Scientist: Our target is a heavy metal transporter from Bacillota, possibly just one domain of it. Its sequence is: MKTYRCKMTGLDCAACASNLEHEIEKLDGVSDVSISFMTEKFAFSCEESQKEEVMKRIRKVVSKNEPDVEIEEV

The binder is an antibody Fv with a heavy chain (HC) and a light chain (LC), starting as: VH: EVQLVQSGAEVKKPGSSVKVSCKASGGSFSTAINSWVRQAPGQGLEWMGAILPIFGAINYAQKFQGRVTITADESTSTAYMELSSLRSEDTAVYYCARLERGVDGLQYWGQGTLVTVSS VL: NFMLTQPHSVSESPGKTVTISCTRSSGNIERYFVQWYQQRPGSAPTTVIYEDNERPSGVPDRFSGSIDSSSNSASLTISGLKTEDEADYYCQSFDLSDDHLIFGGGTKLTVL

In silico complex, binder last:
């Protein structure tokens, strides 16, 4: 398990961030999800070998639930 | 260049309130986070809370919840921190500091405001 | 919220290298970026490292930051010590769960 940190822009409320956290936490192989709309931070944990596939699924969840949100890996 | 200029030193009695101002110049005031940090004499830095003006989003450290009020006036690019029910242990230098969204560091600091609470 | 623990003081001679540690009490140090601030007596703090190991413009490259996941700590390393480096140094991270900034207790660096 490794922690990944991202910049997440386009959210405008804490409730929106919390909802998106909940949706991302449903994904297999993803844990410790936190989103801060205030600081534009997004963090999650997954197995290093699964990181690329997990990120693809995260982007799909984000695109569906918050189409104006963008994720930049740091 | 971003600059933060704070209001002047104050001497207060126990039980009163103080309101410190922090006027920003340069950069975009509404989209940056104004953070408040205090430092008692000979002590370390203690985060009090922050405001993101564009959304009116405010966050307070648990220790100060109920005594601190942080506000912002976008028309003057000025943030305010008000601390109520002052005690002698609230004697400190109060700093405002600016955190750009998406960057993790408090890149710009005000000069500090000494608040002395004397019995 | 987690705590960041720093040594109370460190000292070293001019021209030498010092390392100041910053240990996170709970949760993974890699969960969030670590910043370092320098504060000279009577002055406001200034950023010397942000995002673990980045230097703001104007900060000399003898200042460096690093993360050690095995000890759950961050480090500030200052090489080629100069007398003007004598200051208090604070690490800082962010508790993402409640958007709180967390400061370390601070380290007094003496250059002898």
């Amino acid at each position: 398990m490794k922690t990944y940190r991202c910049k997440m822009t386009g959210l405008d409320c804490a409730a929106c961030a919390s909802n998106l956290e909940h949706e991302i936490e449903k994904l297999d192989g993803v844990s410790d999800v936190s989103i801060s709309f205030m600081t534009e931070k997004f963090a999650f944990s997954c197995e290093e070998s699964q990181k690329e596939e997990v990120m693809k699924r995260i982007r799909k969840v984000v695109s569906k639930n918050e189409p104006d949100v963008e994720i930049e890996e740091v | 260049e971003v600059q933060l200029v704070q209001s002047g030193a104050e001497v207060k009695k126990p039980g009163s309130s103080v309101k410190v101002s922090c006027k920003a110049s340069g950069g975009s005031f509404s989209t940056a986070i104004n953070s408040w940090v205090r430092q008692a004499p000979g002590q370390g830095l203690e985060w009090m809370g922050a405001i993101l003006p564009i959304f009116g989003a405010i966050n307070y450290a648990q220790k100060f919840q109920g005594r601190v009020t942080i506000t912002a006036d976008e028309s003057t690019s000025t943030a305010y921190m008000e601390l109520s029910s002052l005690r002698s242990e609230d004697t400190a230098v109060y700093y405002c500091a600016r955190l750009e969204r998406g960057v993790d560091g408090l890149q710009y600091w005000g000069q500090g405001t000494l608040v002395t609470v004397s019995s | 919220n987690f705590m960041l623990t720093q040594p109370h003081s460190v000292s070293e001679s001019p021209g030498k290298t010092v390392t100041i540690s910053c240990t996170r009490s709970s949760g993974n140090i890699e969960r969030y970026f670590v910043q370092w601030y320098q504060q000279r007596p009577g002055s406001a703090p200034t950023t010397v490292i942000y995002e673990d190991n980045e230097r703001p413009s104007g900060v000399p490259d003898r200042f460096s930051g690093s993360i050690d996941s095995s000890s759950n700590s961050a480090s500030l390393t200052i090489s080629g010590l100069k007398t003007e480096d004598e200051a208090d140094y604070y690490c800082q991270s962010f508790d993402l769960s409640d958007d709180h900034l967390i400061f370390g207790g601070g380290t007094k660096l003496t250059v002898l």

Where does it sit?

Colleague: Across target strands carrying Arg5, Ser34 and Lys41, and the loop from Phe37 to Thr39. Numbering is sequential along each chain, with no antibody scheme. The structures are models, and every effect on binding comes from computation rather than experiment.

Scientist: Would HC Asp104→Gln improve on the starting design?

Colleague: No, it's a predicted setback. Asp104 forms a salt bridge with target Lys41, and glutamine lacks the charge for that. This is the likely cause, though the candidate can't be placed reliably on the target.

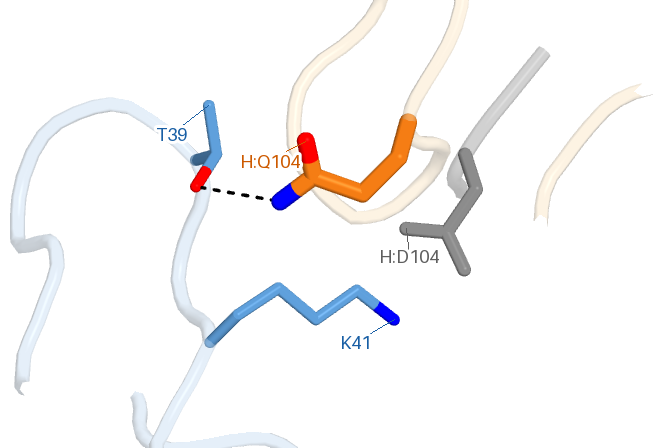
HC Asp104→Gln beside target Thr39 and Lys41, with the old side chain gray, the new one orange and target residues blue. Here and below, any dashes link polar atoms that lie close in one sampled model; the discussion ignores those that don't recur across predictions.

Scientist: With LC Arg31→Asn, would the complex be more or less stable?

Colleague: Less stable, as modelled. Arginine lies against target Asp32 and hydrogen-bonds to its backbone and to Ser34. The shorter asparagine rests on target Thr3 instead. LC Phe33 and Glu51 gain contacts with target Lys41, but apparently too little to compensate.

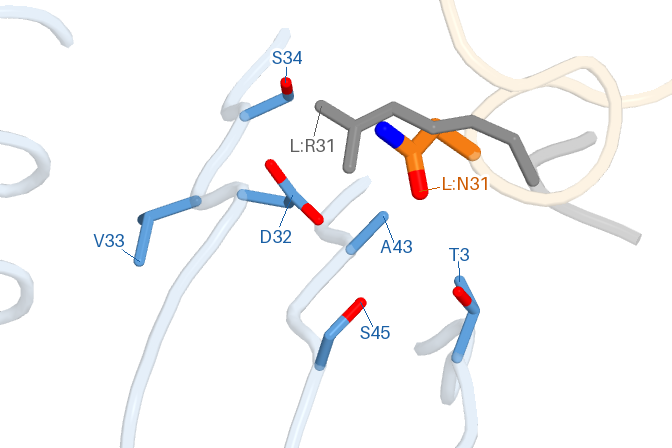
LC Arg31→Asn with target residues including Thr3, Asp32 and Ser34.

Scientist: Should I prioritize LC Phe33→Ser?

Colleague: There's no particular reason to; predicted binding is about the same. The ring lies against target Arg5 and Val74, whereas serine only grazes Arg5. LC Phe94 also loses contact with target Thr39. Despite its contacts, the ring at 33 seems dispensable.

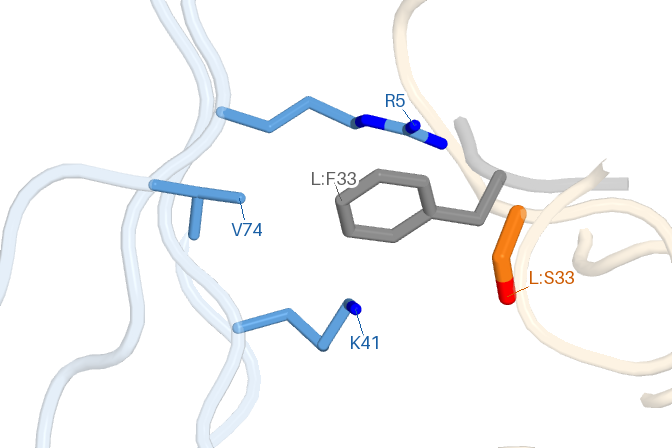
LC Phe33→Ser with target Arg5, Lys41 and Val74.

Scientist: Your verdict on HC Val103→Tyr: tighter, looser or the same?

Colleague: About the same, by prediction. Both side chains merely brush target Lys41, so the extra bulk appears to find nothing useful to cover. We keep the starting design.

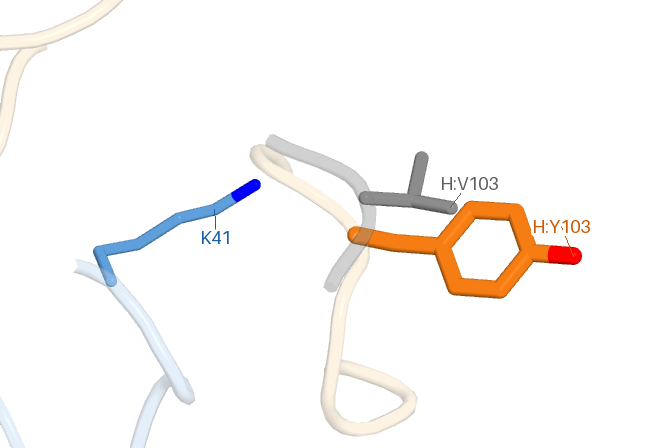
HC Val103→Tyr with target Lys41.

Scientist: Would moving to LC Phe94→Tyr improve our hit?

Colleague: Yes, it's a predicted improvement, and it becomes the best design so far. Either ring sits against target Thr39, while LC Asp99 now also meets target Met38. The added hydroxyl shows no hydrogen bond to the target, so the benefit may be indirect, perhaps through how the third LC binding loop settles.

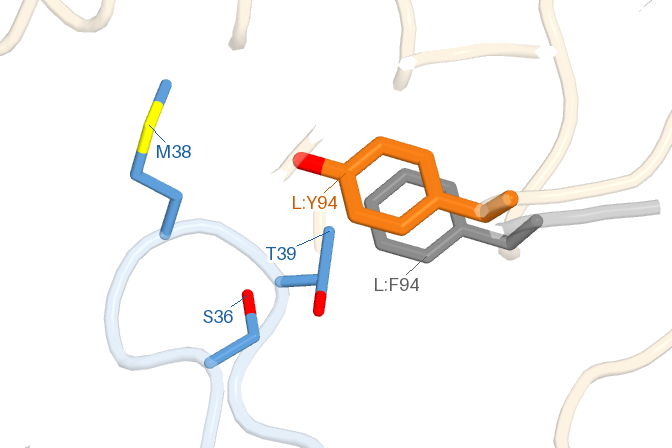
LC Phe94→Tyr with target Ser36, Met38 and Thr39.

Scientist: If HC Arg101→Lys goes into that design, is the complex more or less stable?

Colleague: Far less stable, computationally. Arginine hydrogen-bonds to the backbone of target Phe37 and Met38, and lies along Glu40, forming a salt bridge. Lysine keeps the charge but lacks the broad, flat guanidinium group that can serve several partners at once. That probably matters, although this candidate's position on the target is uncertain.

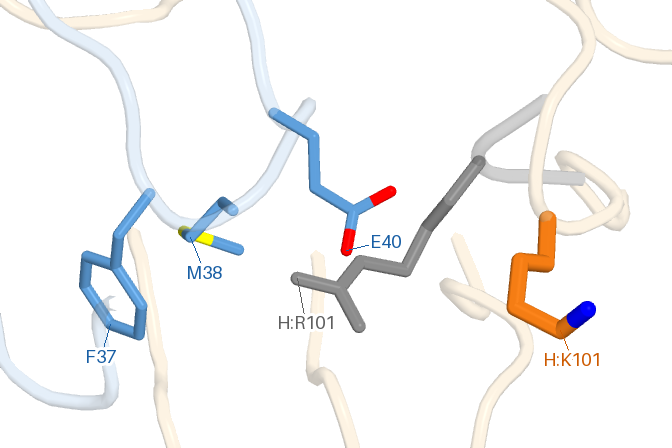
HC Arg101→Lys laid onto the earlier design's pose, with target Phe37, Met38 and Glu40.

Scientist: Does LC Phe33→Tyr deserve priority?

Colleague: No, predicted binding falls. Both rings lean on target Arg5, and LC Asp99 even gains packing against target Ser36. The contacts don't explain the decline.

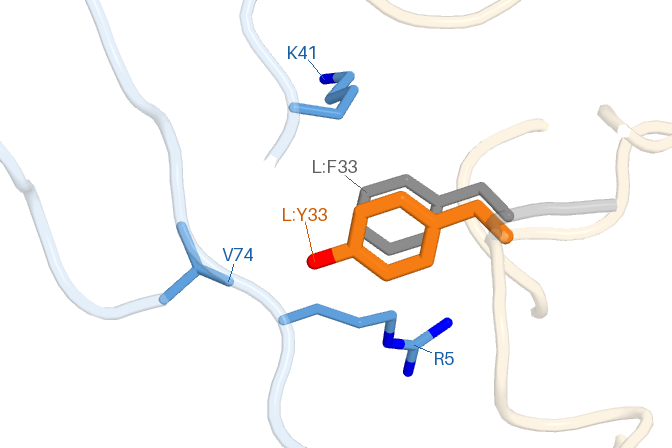
LC Phe33→Tyr with target Arg5, Lys41 and Val74.

Scientist: Tighter, looser or the same with HC Phe55→Tyr?

Colleague: Much the same in the model. Tyrosine covers target Asp12 and Phe37 as phenylalanine does. The ring seems to do the work, with the hydroxyl simply tolerated, so Phe55 stays.

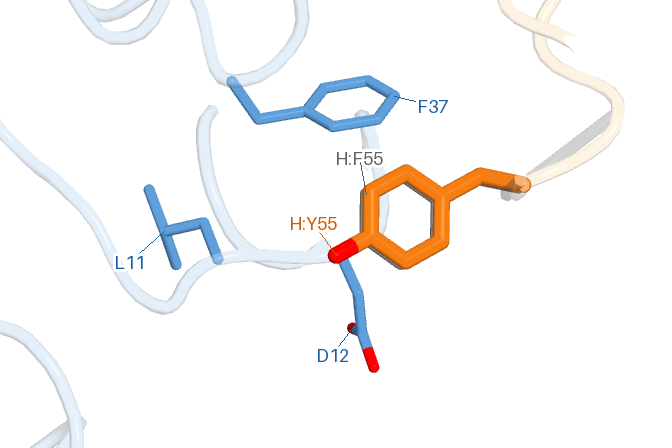
HC Phe55→Tyr with target Leu11, Asp12 and Phe37.

Scientist: Would LC Glu30→Gly beat the best design so far?

Colleague: No, expect a setback. Glutamate rests against target Thr3, and its backbone hydrogen-bonds to Arg5. Glycine hardly reaches either, and LC Asn28 loses a hydrogen bond to Thr3 too. Glycine could in principle keep a backbone bond, so its flexibility may be unsettling the loop.

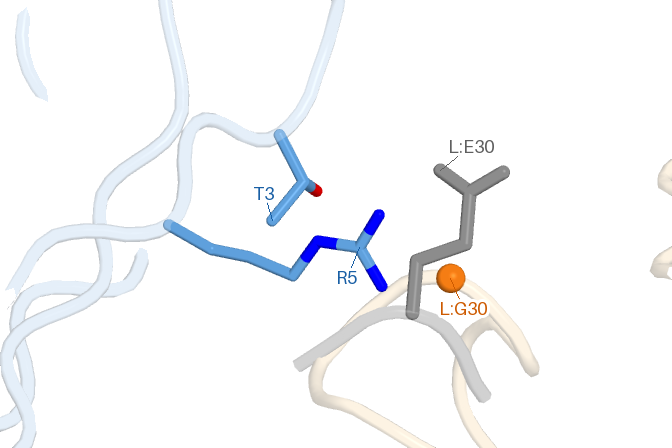
LC Glu30→Gly with target Thr3 and Arg5.

Scientist: What does LC Asp52→Thr do to the stability of the complex?

Colleague: It's predicted to drop sharply. Aspartate forms a salt bridge with target Arg5, while neutral threonine makes no lasting contact. The bond from LC Asn28 to target Thr3 also goes. Pairing with Arg5's charge looks more valuable than covering it with the LC Phe33 ring.

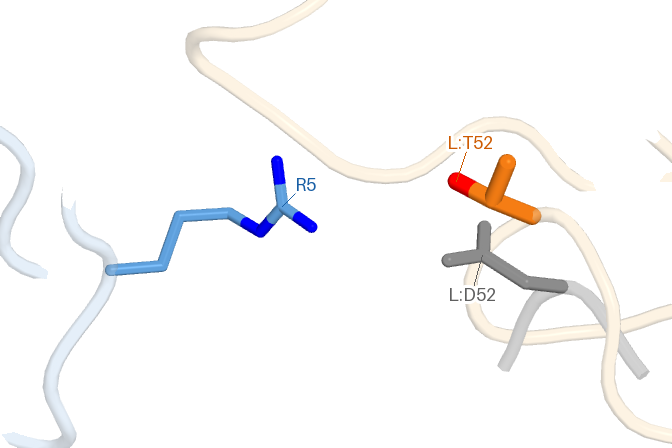
LC Asp52→Thr with target Arg5.

Scientist: Should LC Leu96→Lys be high on my list to make?

Colleague: No, expected binding falls a long way. Leucine nestles against target Ser34 and Lys41. The swap would put a positive charge beside Lys41 in place of nonpolar packing, so repulsion is plausible, but there is no dependable model of the new contacts.

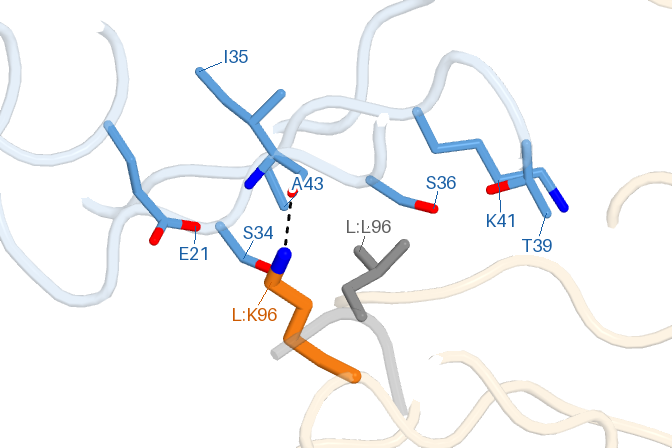
LC Leu96→Lys with target residues including Ser34, Ser36 and Lys41.

Scientist: What's the verdict on HC Phe55→Asn?

Colleague: Looser, by prediction. Asparagine still meets target Phe37 but no longer Asp12. LC Asp99 also loses target Met38, though LC Tyr94 picks up Lys41. Since tyrosine is tolerated here, the position seems to need a ring broad enough to span Asp12 and Phe37.

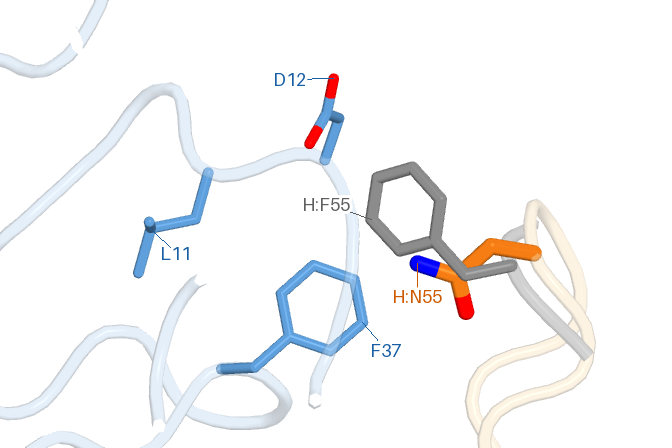
HC Phe55→Asn with target Leu11, Asp12 and Phe37.

Scientist: Would LC Arg31→Val improve our hit?

Colleague: Yes, it's a computed improvement, and it joins LC Tyr94 in the best design so far. Valine gives up arginine's hydrogen bonds and settles against target Ala43. LC Asn28 gains a hydrogen bond to target Asp32, LC Ser97 gains one to target Glu21, and LC Leu96 reaches target Ser36, while HC Ala57 leaves target Phe37 and Met38. Asparagine fares worse here, in the starting background, so shortening alone is an unlikely explanation. A compact nonpolar group may suit Ala43 and let its neighbours move in.

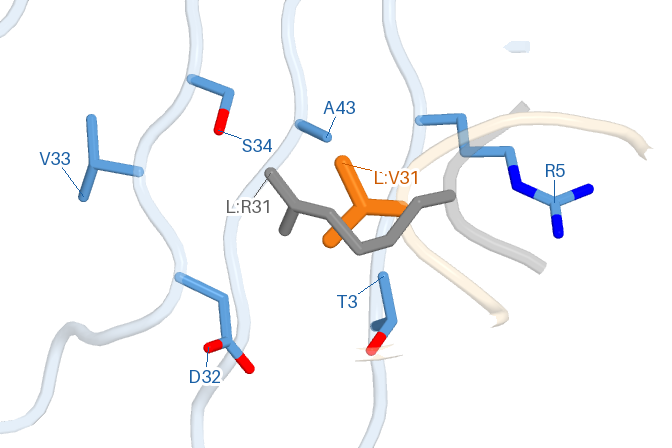
LC Arg31→Val with target residues including Asp32, Ser34 and Ala43.

Scientist: In this background, does LC Phe33→Tyr make the complex more or less stable?

Colleague: Less stable again, as predicted. Tyrosine keeps target Arg5 and adds Lys41, and LC Val31 meets target Asp32. However, LC Asp99 loses a hydrogen bond to the backbone of target Phe37. That loss doesn't appear with the earlier tyrosine candidate, so a shared cause remains unclear.

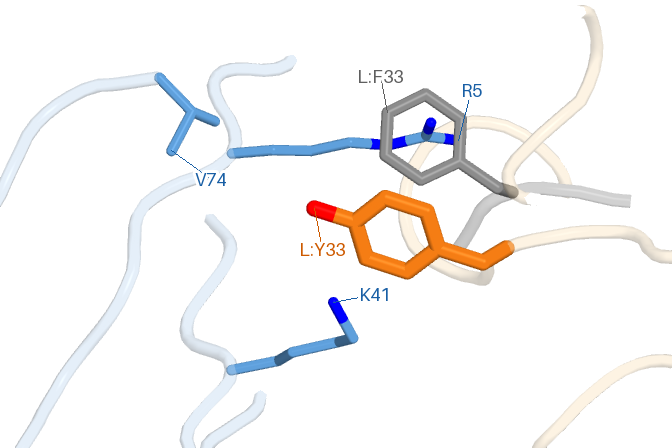
LC Phe33→Tyr beside target Arg5, Lys41 and Val74.

Scientist: Should I prioritize HC Val103→Glu?

Colleague: Yes, predicted binding rises, and the swap is kept. Valine has no persistent target contact in this design, and glutamate only skims Lys41, so direct contacts explain little. Attraction to that lysine's charge can act at a distance, which might be why glutamate helps where neutral tyrosine doesn't.

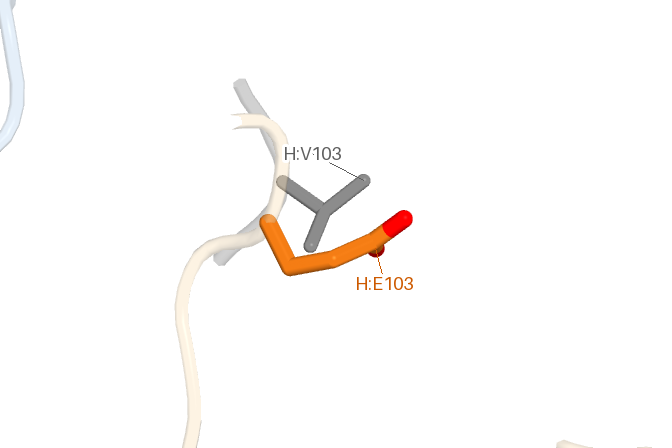
HC Val103→Glu, with no target residue close enough to be drawn.

Scientist: Which design comes out best overall?

Colleague: The one carrying LC Phe94→Tyr, LC Arg31→Val and HC Val103→Glu. It is predicted to be far better than the start, with a confidently modelled interface. Its sequence is: VH: EVQLVQSGAEVKKPGSSVKVSCKASGGSFSTAINSWVRQAPGQGLEWMGAILPIFGAINYAQKFQGRVTITADESTSTAYMELSSLRSEDTAVYYCARLERGEDGLQYWGQGTLVTVSS VL: NFMLTQPHSVSESPGKTVTISCTRSSGNIEVYFVQWYQQRPGSAPTTVIYEDNERPSGVPDRFSGSIDSSSNSASLTISGLKTEDEADYYCQSYDLSDDHLIFGGGTKLTVL

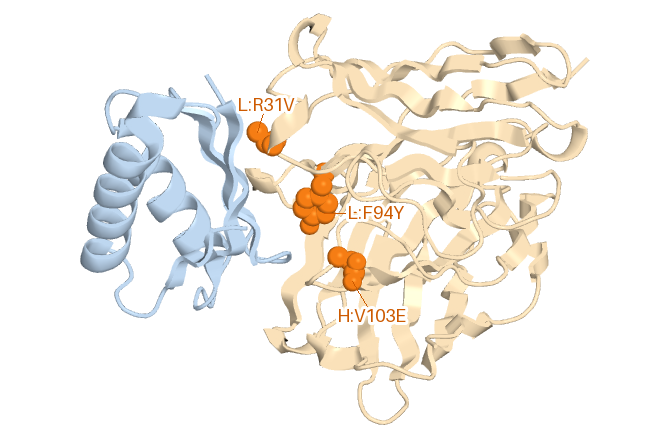
The whole final complex, with the target pale blue, the binder pale orange and side chains that differ from the start as orange spheres.

Scientist: So what does this target want from a binder?

Colleague: The predictions favor matched charges: LC Asp52 for target Arg5, HC Asp104 for target Lys41 with HC Glu103 in the vicinity, and specifically arginine at HC 101 for target Glu40 and the nearby loop backbone. For packing, they favor nonpolar LC Leu96 and Val31, tyrosine at LC 94 and an aromatic ring at HC 55, with LC Glu30 held against target Thr3 and Arg5.

They argue against neutralizing either of those aspartates, and against lysine at HC 101 or LC 96, glycine at LC 30, asparagine at LC 31 or HC 55, and tyrosine at LC 33. The largest predicted losses come at HC Arg101, LC Asp52 and LC Leu96, so those are the first to preserve.